The starting design is a nanobody set against an Amphi-Trp domain-containing protein from Bacillales.

Target sequence: MTTKKSTRANIMIDYKQRMSKQEVATFLRTIADKLEQEGKFTLTQGEQTHEVEPSASPLLEVEYQERNGKYKFEIELEWRPNDHKRSLIIE

Starting nanobody: QVQLQESGGGLEQAGDSLRLSCAASGLTDSYDIMGWFRQAPGKEREFVAYIDLEESNRYYTNSVKGRFTISRDNAKNTVYLQMNSLKPEDTAVYYCARGQVLKGGGGLFIVDYWGQGTQVTVSS

A model of the two together, with the target as the first chain:
């Protein structure tokens, strides 16, 4: 039996900044448009460029919570690249 | 609506220079950033350079620093990539891109428009 290890996330983009609602809306709108039109979008931070391409049916998770007066709204898309053949067709 | 048109690609020898142009047309809002990406055969598209409209900041991937220069002509809505000391590994389709830069925290660039690409081939 192999030794158990904790799995650590390989964080490829890490970005945190206060911005106006308008800036957030523009960012989200761009993501939504690219997903609809191309099924993917491209993020660059520093020298790193990542093409984000969800599978044909990613899991959408939405969470809205409050803790001690702090509010958080979270949208997550989760998928596996090799679980569906359609997710391997890249436009 | 927004259209990006690359031009200036071609066949060059190693050590030569080439200048790419990207003209933006159509109904355009102010844009935060324009830049260049490239895709070599069998590889993923990778970032090359960008220029920020407001502060004239320029950023380059390490492999092109000192050889490539990005610039812009505000009057023509055109961005240029001057490519000096070309190497065979610079062979790729070069794409112009426009997008939004979320400043702070190292910045985050999300592309909202792509050009159709122009081929650059560098022979040894």
């Amino acid at each position: 039996m192999t030794t158990k290890k904790s799995t650590r996330a390989n964080i490829m983009i890490d970005y945190k900044q206060r911005m106006s609602k308008q800036e957030v809306a523009t960012f989200l709108r761009t993501i939504a448009d690219k997903l609809e039109q191309e099924g993917k979008f491209t993020l660059t931070q520093g020298e790193q460029t990542h093409e984000v391409e969800p599978s044909a049916s990613p899991l959408l998770e939405v969470e809205y919570q409050e803790r001690n007066g702090k509010y958080k709204f979270e949208i997550e898309l989760e998928w596996r690249p090799n679980d569906h053949k359609r997710s391997l067709i890249i436009e | 609506q927004v259209q990006l048109q690359e031009s200036g690609g071609g066949l060059e020898q190693a050590g030569d220079s080439l200048r790419l142009s990207c003209a933006a047309s159509g109904l355009t809002d102010s844009y935060d950033i324009m830049g260049w990406f490239r895709q070599a055969p069998g590889k993923e598209r990778e970032f090359v350079a960008y220029i920020d409209l407001e502060e004239s900041n320029r950023y380059y991937t390490n492999s092109v620093k000192g050889r490539f220069t990005i610039s812009r002509d505000n009057a023509k809505n055109t961005v240029y990539l001057q490519m000096n000391s070309l190497k065979p590994e610079d062979t790729a389709v070069y794409y112009c891109a426009r997008g939004q830069v979320l400043k702070g925290g190292g910045g985050l660039f999300i592309v909202d428009y792509w050009g159709q690409g122009t081929q650059v081939t560098v022979s040894s």

Numbering runs sequentially along each chain, without antibody conventions. The binder's CDR3 loop pairs with a target strand, Phe109 to Thr44 and Val111 to Thr42. Its Leu102, Leu108 and Ile110 meet a hydrophobic patch around the target's helical Phe27, while framework residues reach target Thr42, Thr44, Glu47 and Thr49. Every structure and binding outcome here comes from computation rather than experiment. Each candidate is built on the current lead, initially this design.

## Candidate 1

Q: What is the predicted verdict on I110P+V111I: tighter, looser or the same binding?

A: Looser. Binder Ile110 lies against target Phe27, Thr30, Ile31 and Leu43, and Val111 pairs with Thr42, but the candidate cannot be placed reliably. Proline lacks a backbone NH and may distort this paired stretch.

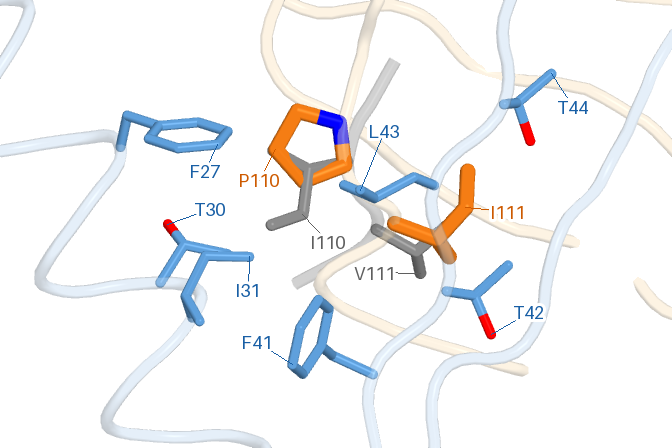
I110P+V111I near target Phe27, Ile31 and Thr42, with old side chains gray, new ones orange and target residues blue. In every panel, a dashed line is a polar contact in that particular model; only those that persist from model to model count as bonds in the text.

## Candidate 2

Q: Does L102I+F109Y give better predicted affinity than the current lead has?

A: No, poorer. Binder Leu102 nestles against target Tyr15, Met19 and Phe27, and Phe109 rests on Thr44. With earlier branching at one site and an added hydroxyl at the other, no dependable pose emerges, so the cause stays open.

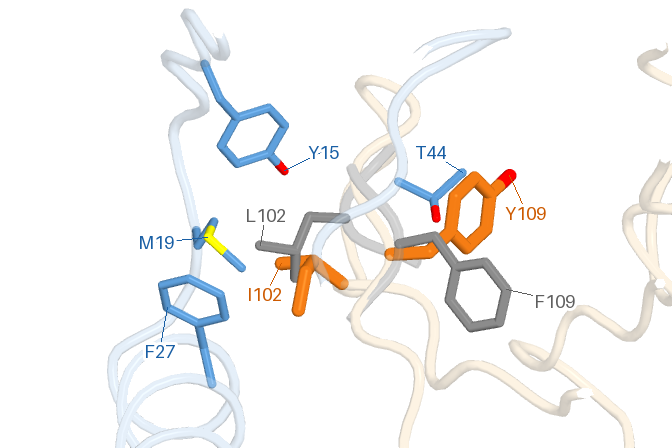
L102I+F109Y near target Tyr15, Met19, Phe27 and Thr44.

## Candidate 3

Q: True or false: G107P+V111T weakens predicted binding.

A: False, it strengthens it, and this becomes the current lead. Binder Thr111 keeps the backbone bond to target Thr42, while Pro107, like the glycine, only grazes the target. Binder Leu108 trades Phe27 for Leu43, Ile110 loses Ile31, and Lys65 loses its salt bridge to Glu47. These contacts do not explain the gain; proline may stiffen the loop.

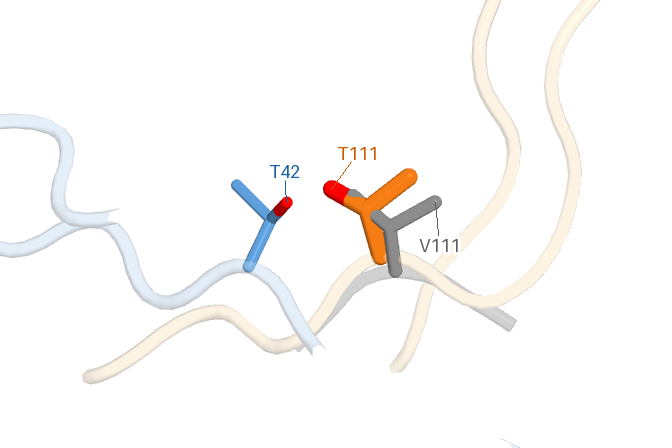
V111T beside target Thr42.

## Candidate 4

Q: Should I expect L102I+I110V to leave binding intact, or change it?

A: Expect a large change for the worse. Both binder residues touch target Phe27 in the lead, and the candidate has no trustworthy placement. Reshaping one and shortening the other may spoil their shared fit.

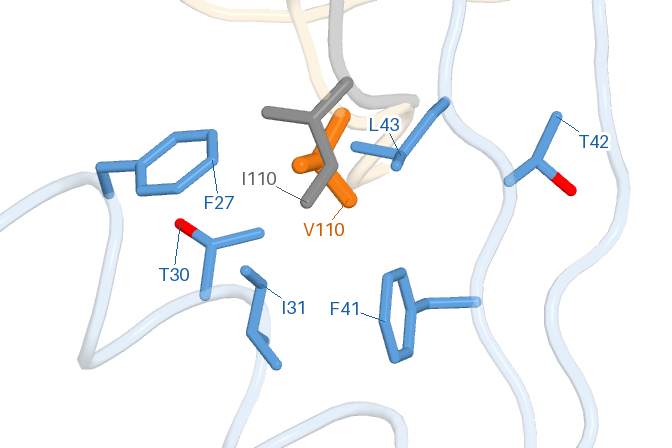
I110V near target Phe27, Thr30, Ile31 and Leu43.

## Candidate 5

Q: Is modelled binding tighter, looser or the same with L102F+G106V+F109I?

A: Tighter, and all three carry forward. Binder Phe102 keeps leucine's partners, adds target Thr26 and forms a backbone hydrogen bond to Tyr15. Val106 adds side-chain contact with Gln45, and Ile109 preserves the pairing with Thr44. Binder Leu108 regains Phe27 but leaves Ile13 and Leu43, while Ile110 regains Ile31. Fuller hydrophobic coverage plausibly helps, though no substitution earns sole credit.

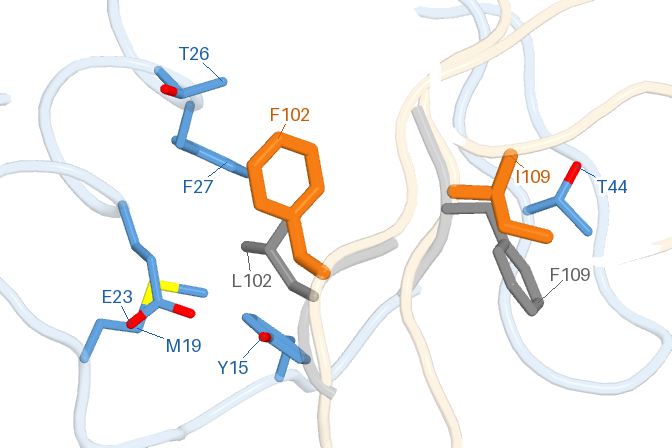
L102F+F109I near target Tyr15, Met19, Thr26, Phe27 and Thr44.

## Candidate 6

Q: Does G104P+I110V improve on the current lead's predicted affinity?

A: No, it is poorer. Binder Pro104 gains contact with target Gln17 and a backbone bond to Tyr15, and Val110 keeps isoleucine's partners. The loss is not evident from these contacts; valine may fill the space less well, or proline may strain the loop.

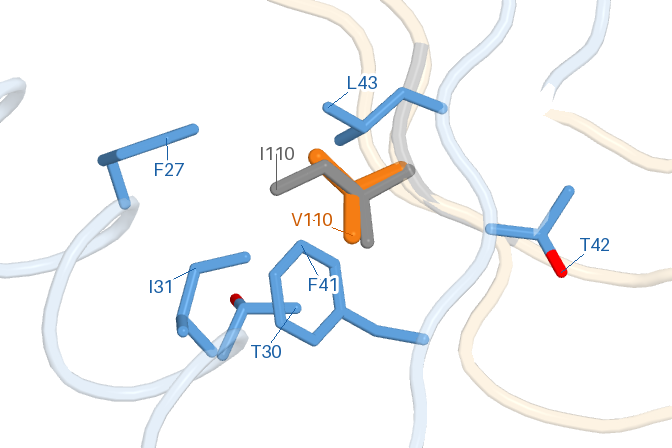
I110V near target Phe27, Thr30, Ile31 and Leu43.

## Candidate 7

Q: True or false: G104H+L108F makes this a weaker binder in the model.

A: True, much weaker. Binder Gly104 skims target Gln17, and Leu108 sits against Tyr15 and Phe27. With rings at both positions the pose is uncertain, perhaps because the loop cannot accommodate the bulk.

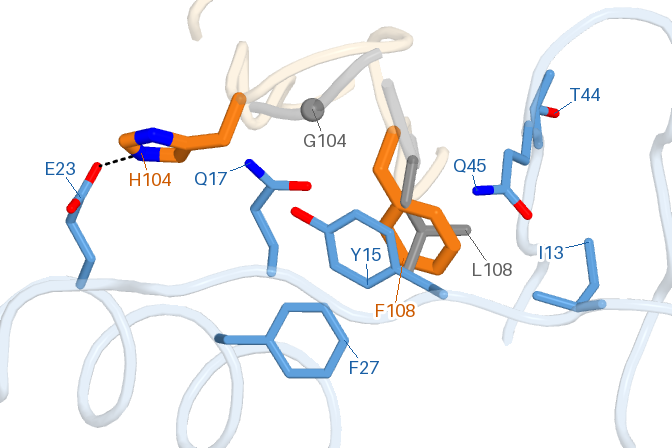
G104H+L108F near target Tyr15, Gln17 and Phe27.

## Candidate 8

Q: Should I expect binding to stay intact with L108Y+D112F, or to change?

A: The prediction changes sharply for the worse, with no credible pose. Binder Tyr108 brings a large, polar-tipped ring to a hydrophobic site. Phe112 removes the negative charge from a residue whose backbone bonds to the target's positive Lys34. Either could hurt.

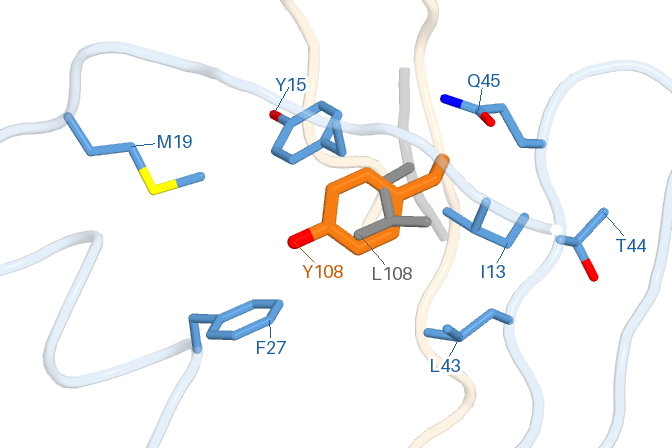
L108Y near target Ile13, Tyr15 and Phe27.

## Candidate 9

Q: What is the computed verdict on D32I+E54D+G104P: tighter, looser or unchanged?

A: Much looser. Binder positions 32 in CDR1 and 54 in CDR2 make no lasting target contact before or after. Pro104 loses glycine's faint touch on target Gln17, and binder Lys103 loses its backbone bond to Tyr15. An indirect effect on loop shape is possible.

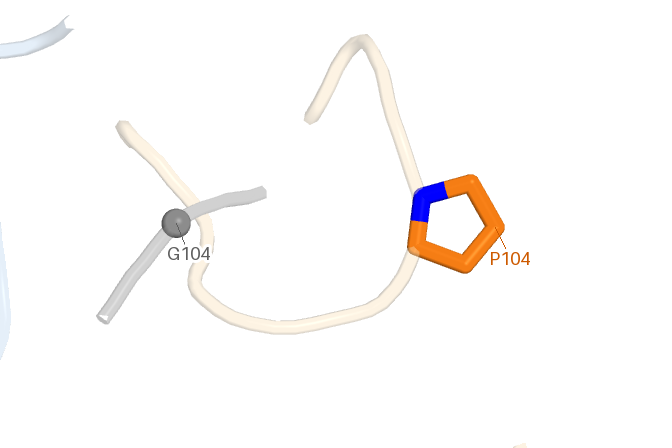
G104P, with the old binder laid onto the new pose and no target residue close enough to draw.

## Candidate 10

Q: Does V106P+I109L+I110N raise predicted affinity above the current lead's?

A: No, it is far poorer, and the placement is unresolved. In the lead, binder Val106 holds target Gln45, Ile109 pairs with Thr44, and Ile110 covers Phe27, Ile31 and Leu43. Polar asparagine seems ill suited to that greasy surface, though the other substitutions may contribute.

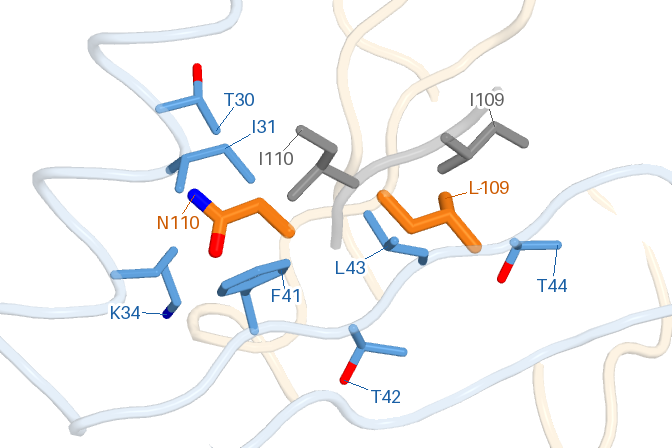
I109L+I110N laid onto the earlier design's pose, near target Ile31, Leu43 and Thr44.

## Candidate 11

Q: True or false: Q100L+K103G is predicted to weaken binding.

A: False, predicted binding strengthens, giving a new current lead. Binder Leu100 settles against target Thr30, which glutamine only brushes in the previous lead. Gly103 gives up lysine's Gln17 contact and Glu23 salt bridge but keeps the backbone bond to Tyr15. Added nonpolar contact or backbone freedom may outweigh those losses.

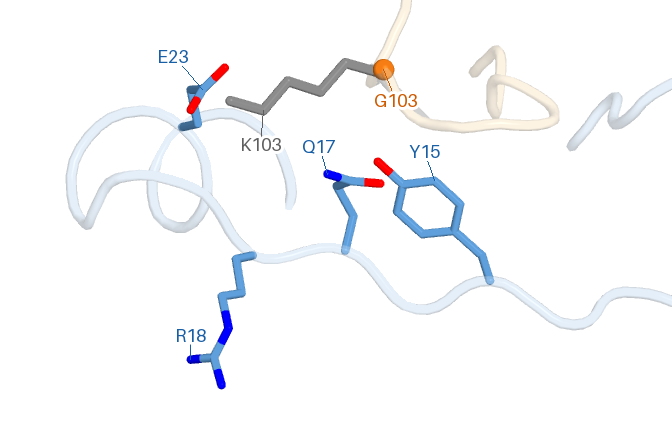
K103G near target Tyr15, Gln17 and Glu23.

## Candidate 12

Q: Should I expect F102H+G105P+T111S to preserve binding, or alter it?

A: Expect it to become much worse. Binder His102 gains a hydrogen bond to target Glu23 but loses Thr26. Pro105 stays marginal to Gln17, and Ser111 still pairs with Thr42. A polar ring may suit Met19 and Phe27 poorly, although its effect is not isolated.

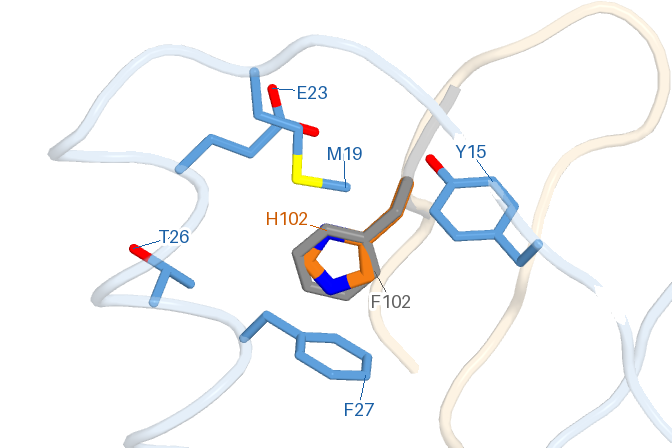
F102H near target Tyr15, Met19, Glu23, Thr26 and Phe27.

## Candidate 13

Q: Tighter, looser or the same: what is predicted for L100M+D112S?

A: Looser. Binder Met100 only skims target Thr26 and Thr30, whereas leucine rests against Thr30. Ser112 retains the backbone bond to Lys34 but lacks aspartate's complementary charge. Both differences could matter.

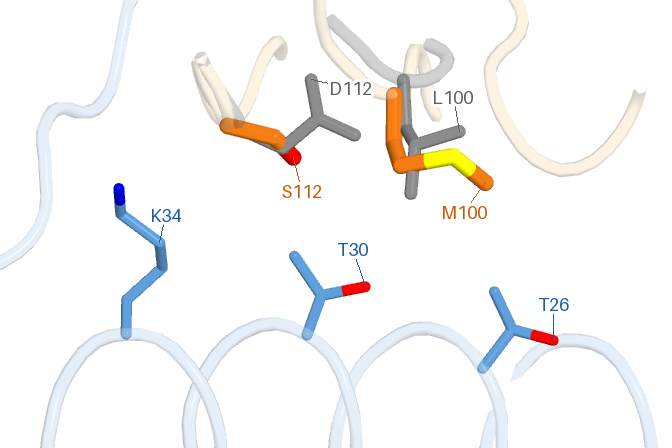
L100M+D112S near target Thr26, Thr30 and Lys34.

## Candidate 14

Q: Does V106S+I109T offer better modelled affinity than the current lead?

A: No, poorer. Binder Ser106 keeps both kinds of contact with target Gln45, and Thr109 still pairs with Thr44. The contacts leave this unexplained, though both side chains become smaller and more polar.

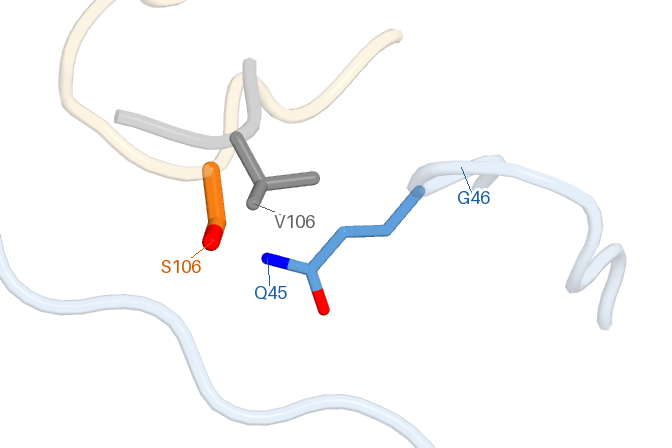
V106S beside target Gln45 and Gly46.

## Candidate 15

Q: True or false: L100M+L108F lowers predicted binding strength.

A: True, by a lot. Binder Met100 keeps target Thr30, Phe108 adds Ile13, Leu43 and Gln45 to leucine's partners, and framework Phe37 gains Thr44. However, binder Asn62 lets go of Glu47, and Phe102 loses its backbone bond to Tyr15. The larger ring may win local contacts while displacing others.

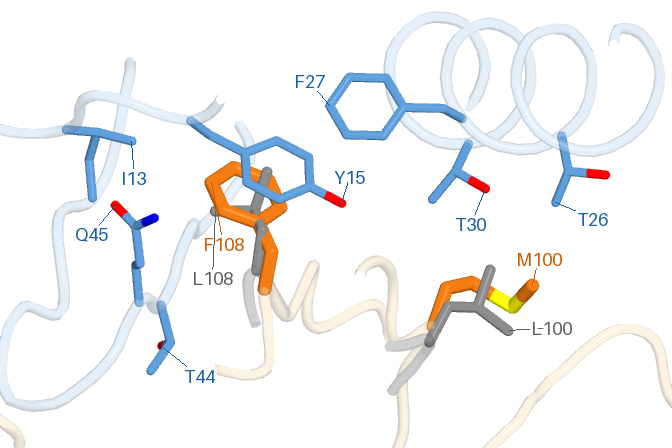
L100M+L108F near target Ile13, Tyr15, Phe27 and Thr30.

## Candidate 16

Q: Should I expect G104P+I110V, made on this newer lead, to leave binding intact or change it?

A: Expect a change for the worse. Binder Pro104 leans on target Gln17, but Val110 no longer reaches Leu43. Binder Phe102 also stops packing against Tyr15, and Val106 loses its backbone bond to Gln45, suggesting the loop seats less well.

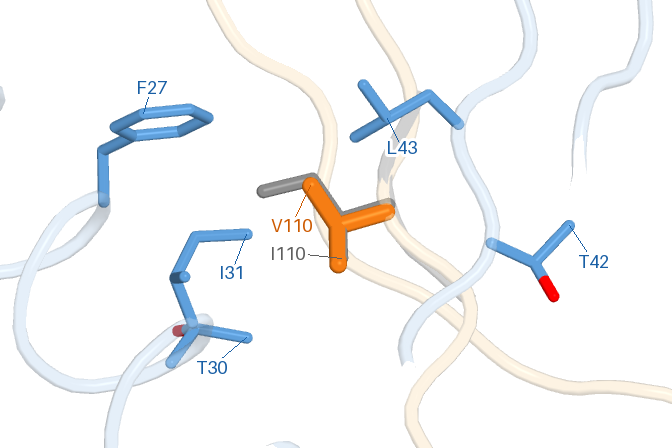
I110V near target Phe27, Ile31 and Leu43.

## What the target wants

The best design is candidate 11, carrying Q100L+L102F+K103G+G106V+G107P+F109I+V111T. It is predicted to bind far better than the start, with moderate confidence in its interface.

Final sequence: QVQLQESGGGLEQAGDSLRLSCAASGLTDSYDIMGWFRQAPGKEREFVAYIDLEESNRYYTNSVKGRFTISRDNAKNTVYLQMNSLKPEDTAVYYCARGLVFGGGVPLIITDYWGQGTQVTVSS

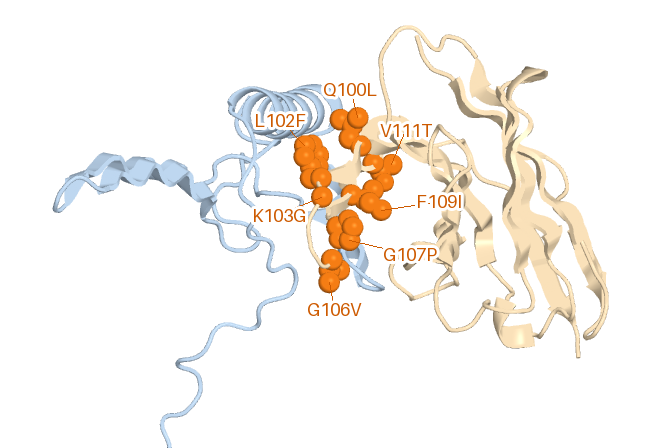
The final complex, target pale blue and binder pale orange, with side chains that differ from the start as orange spheres.

The predictions favor hydrophobic coverage of the target's Tyr15, Met19 and Phe27 patch and its helix, using binder Phe102, Leu108 and Ile110, with Leu100 against Thr30. They also favor retaining backbone bonds from binder Ile109 and Thr111 to target Thr44 and Thr42, Phe102 and Gly103 to Tyr15, Val106 to Gln45, and Asp112 to Lys34. Around these, the binder's framework aromatics cover the target's strand threonines, and its Thr61 and Asn62 hydrogen-bond to Glu47.

Because substitutions always come in groups, individual preferences remain inferences. The predictions disfavor candidates with aromatic rings at binder position 108, isoleucine or histidine at 102, or replacements for Ile110, Gly104, Asp112 or the acquired Leu100. Extra contacts alone are a poor guide: the favored design pairs a well-fitted nonpolar core with an intact backbone network.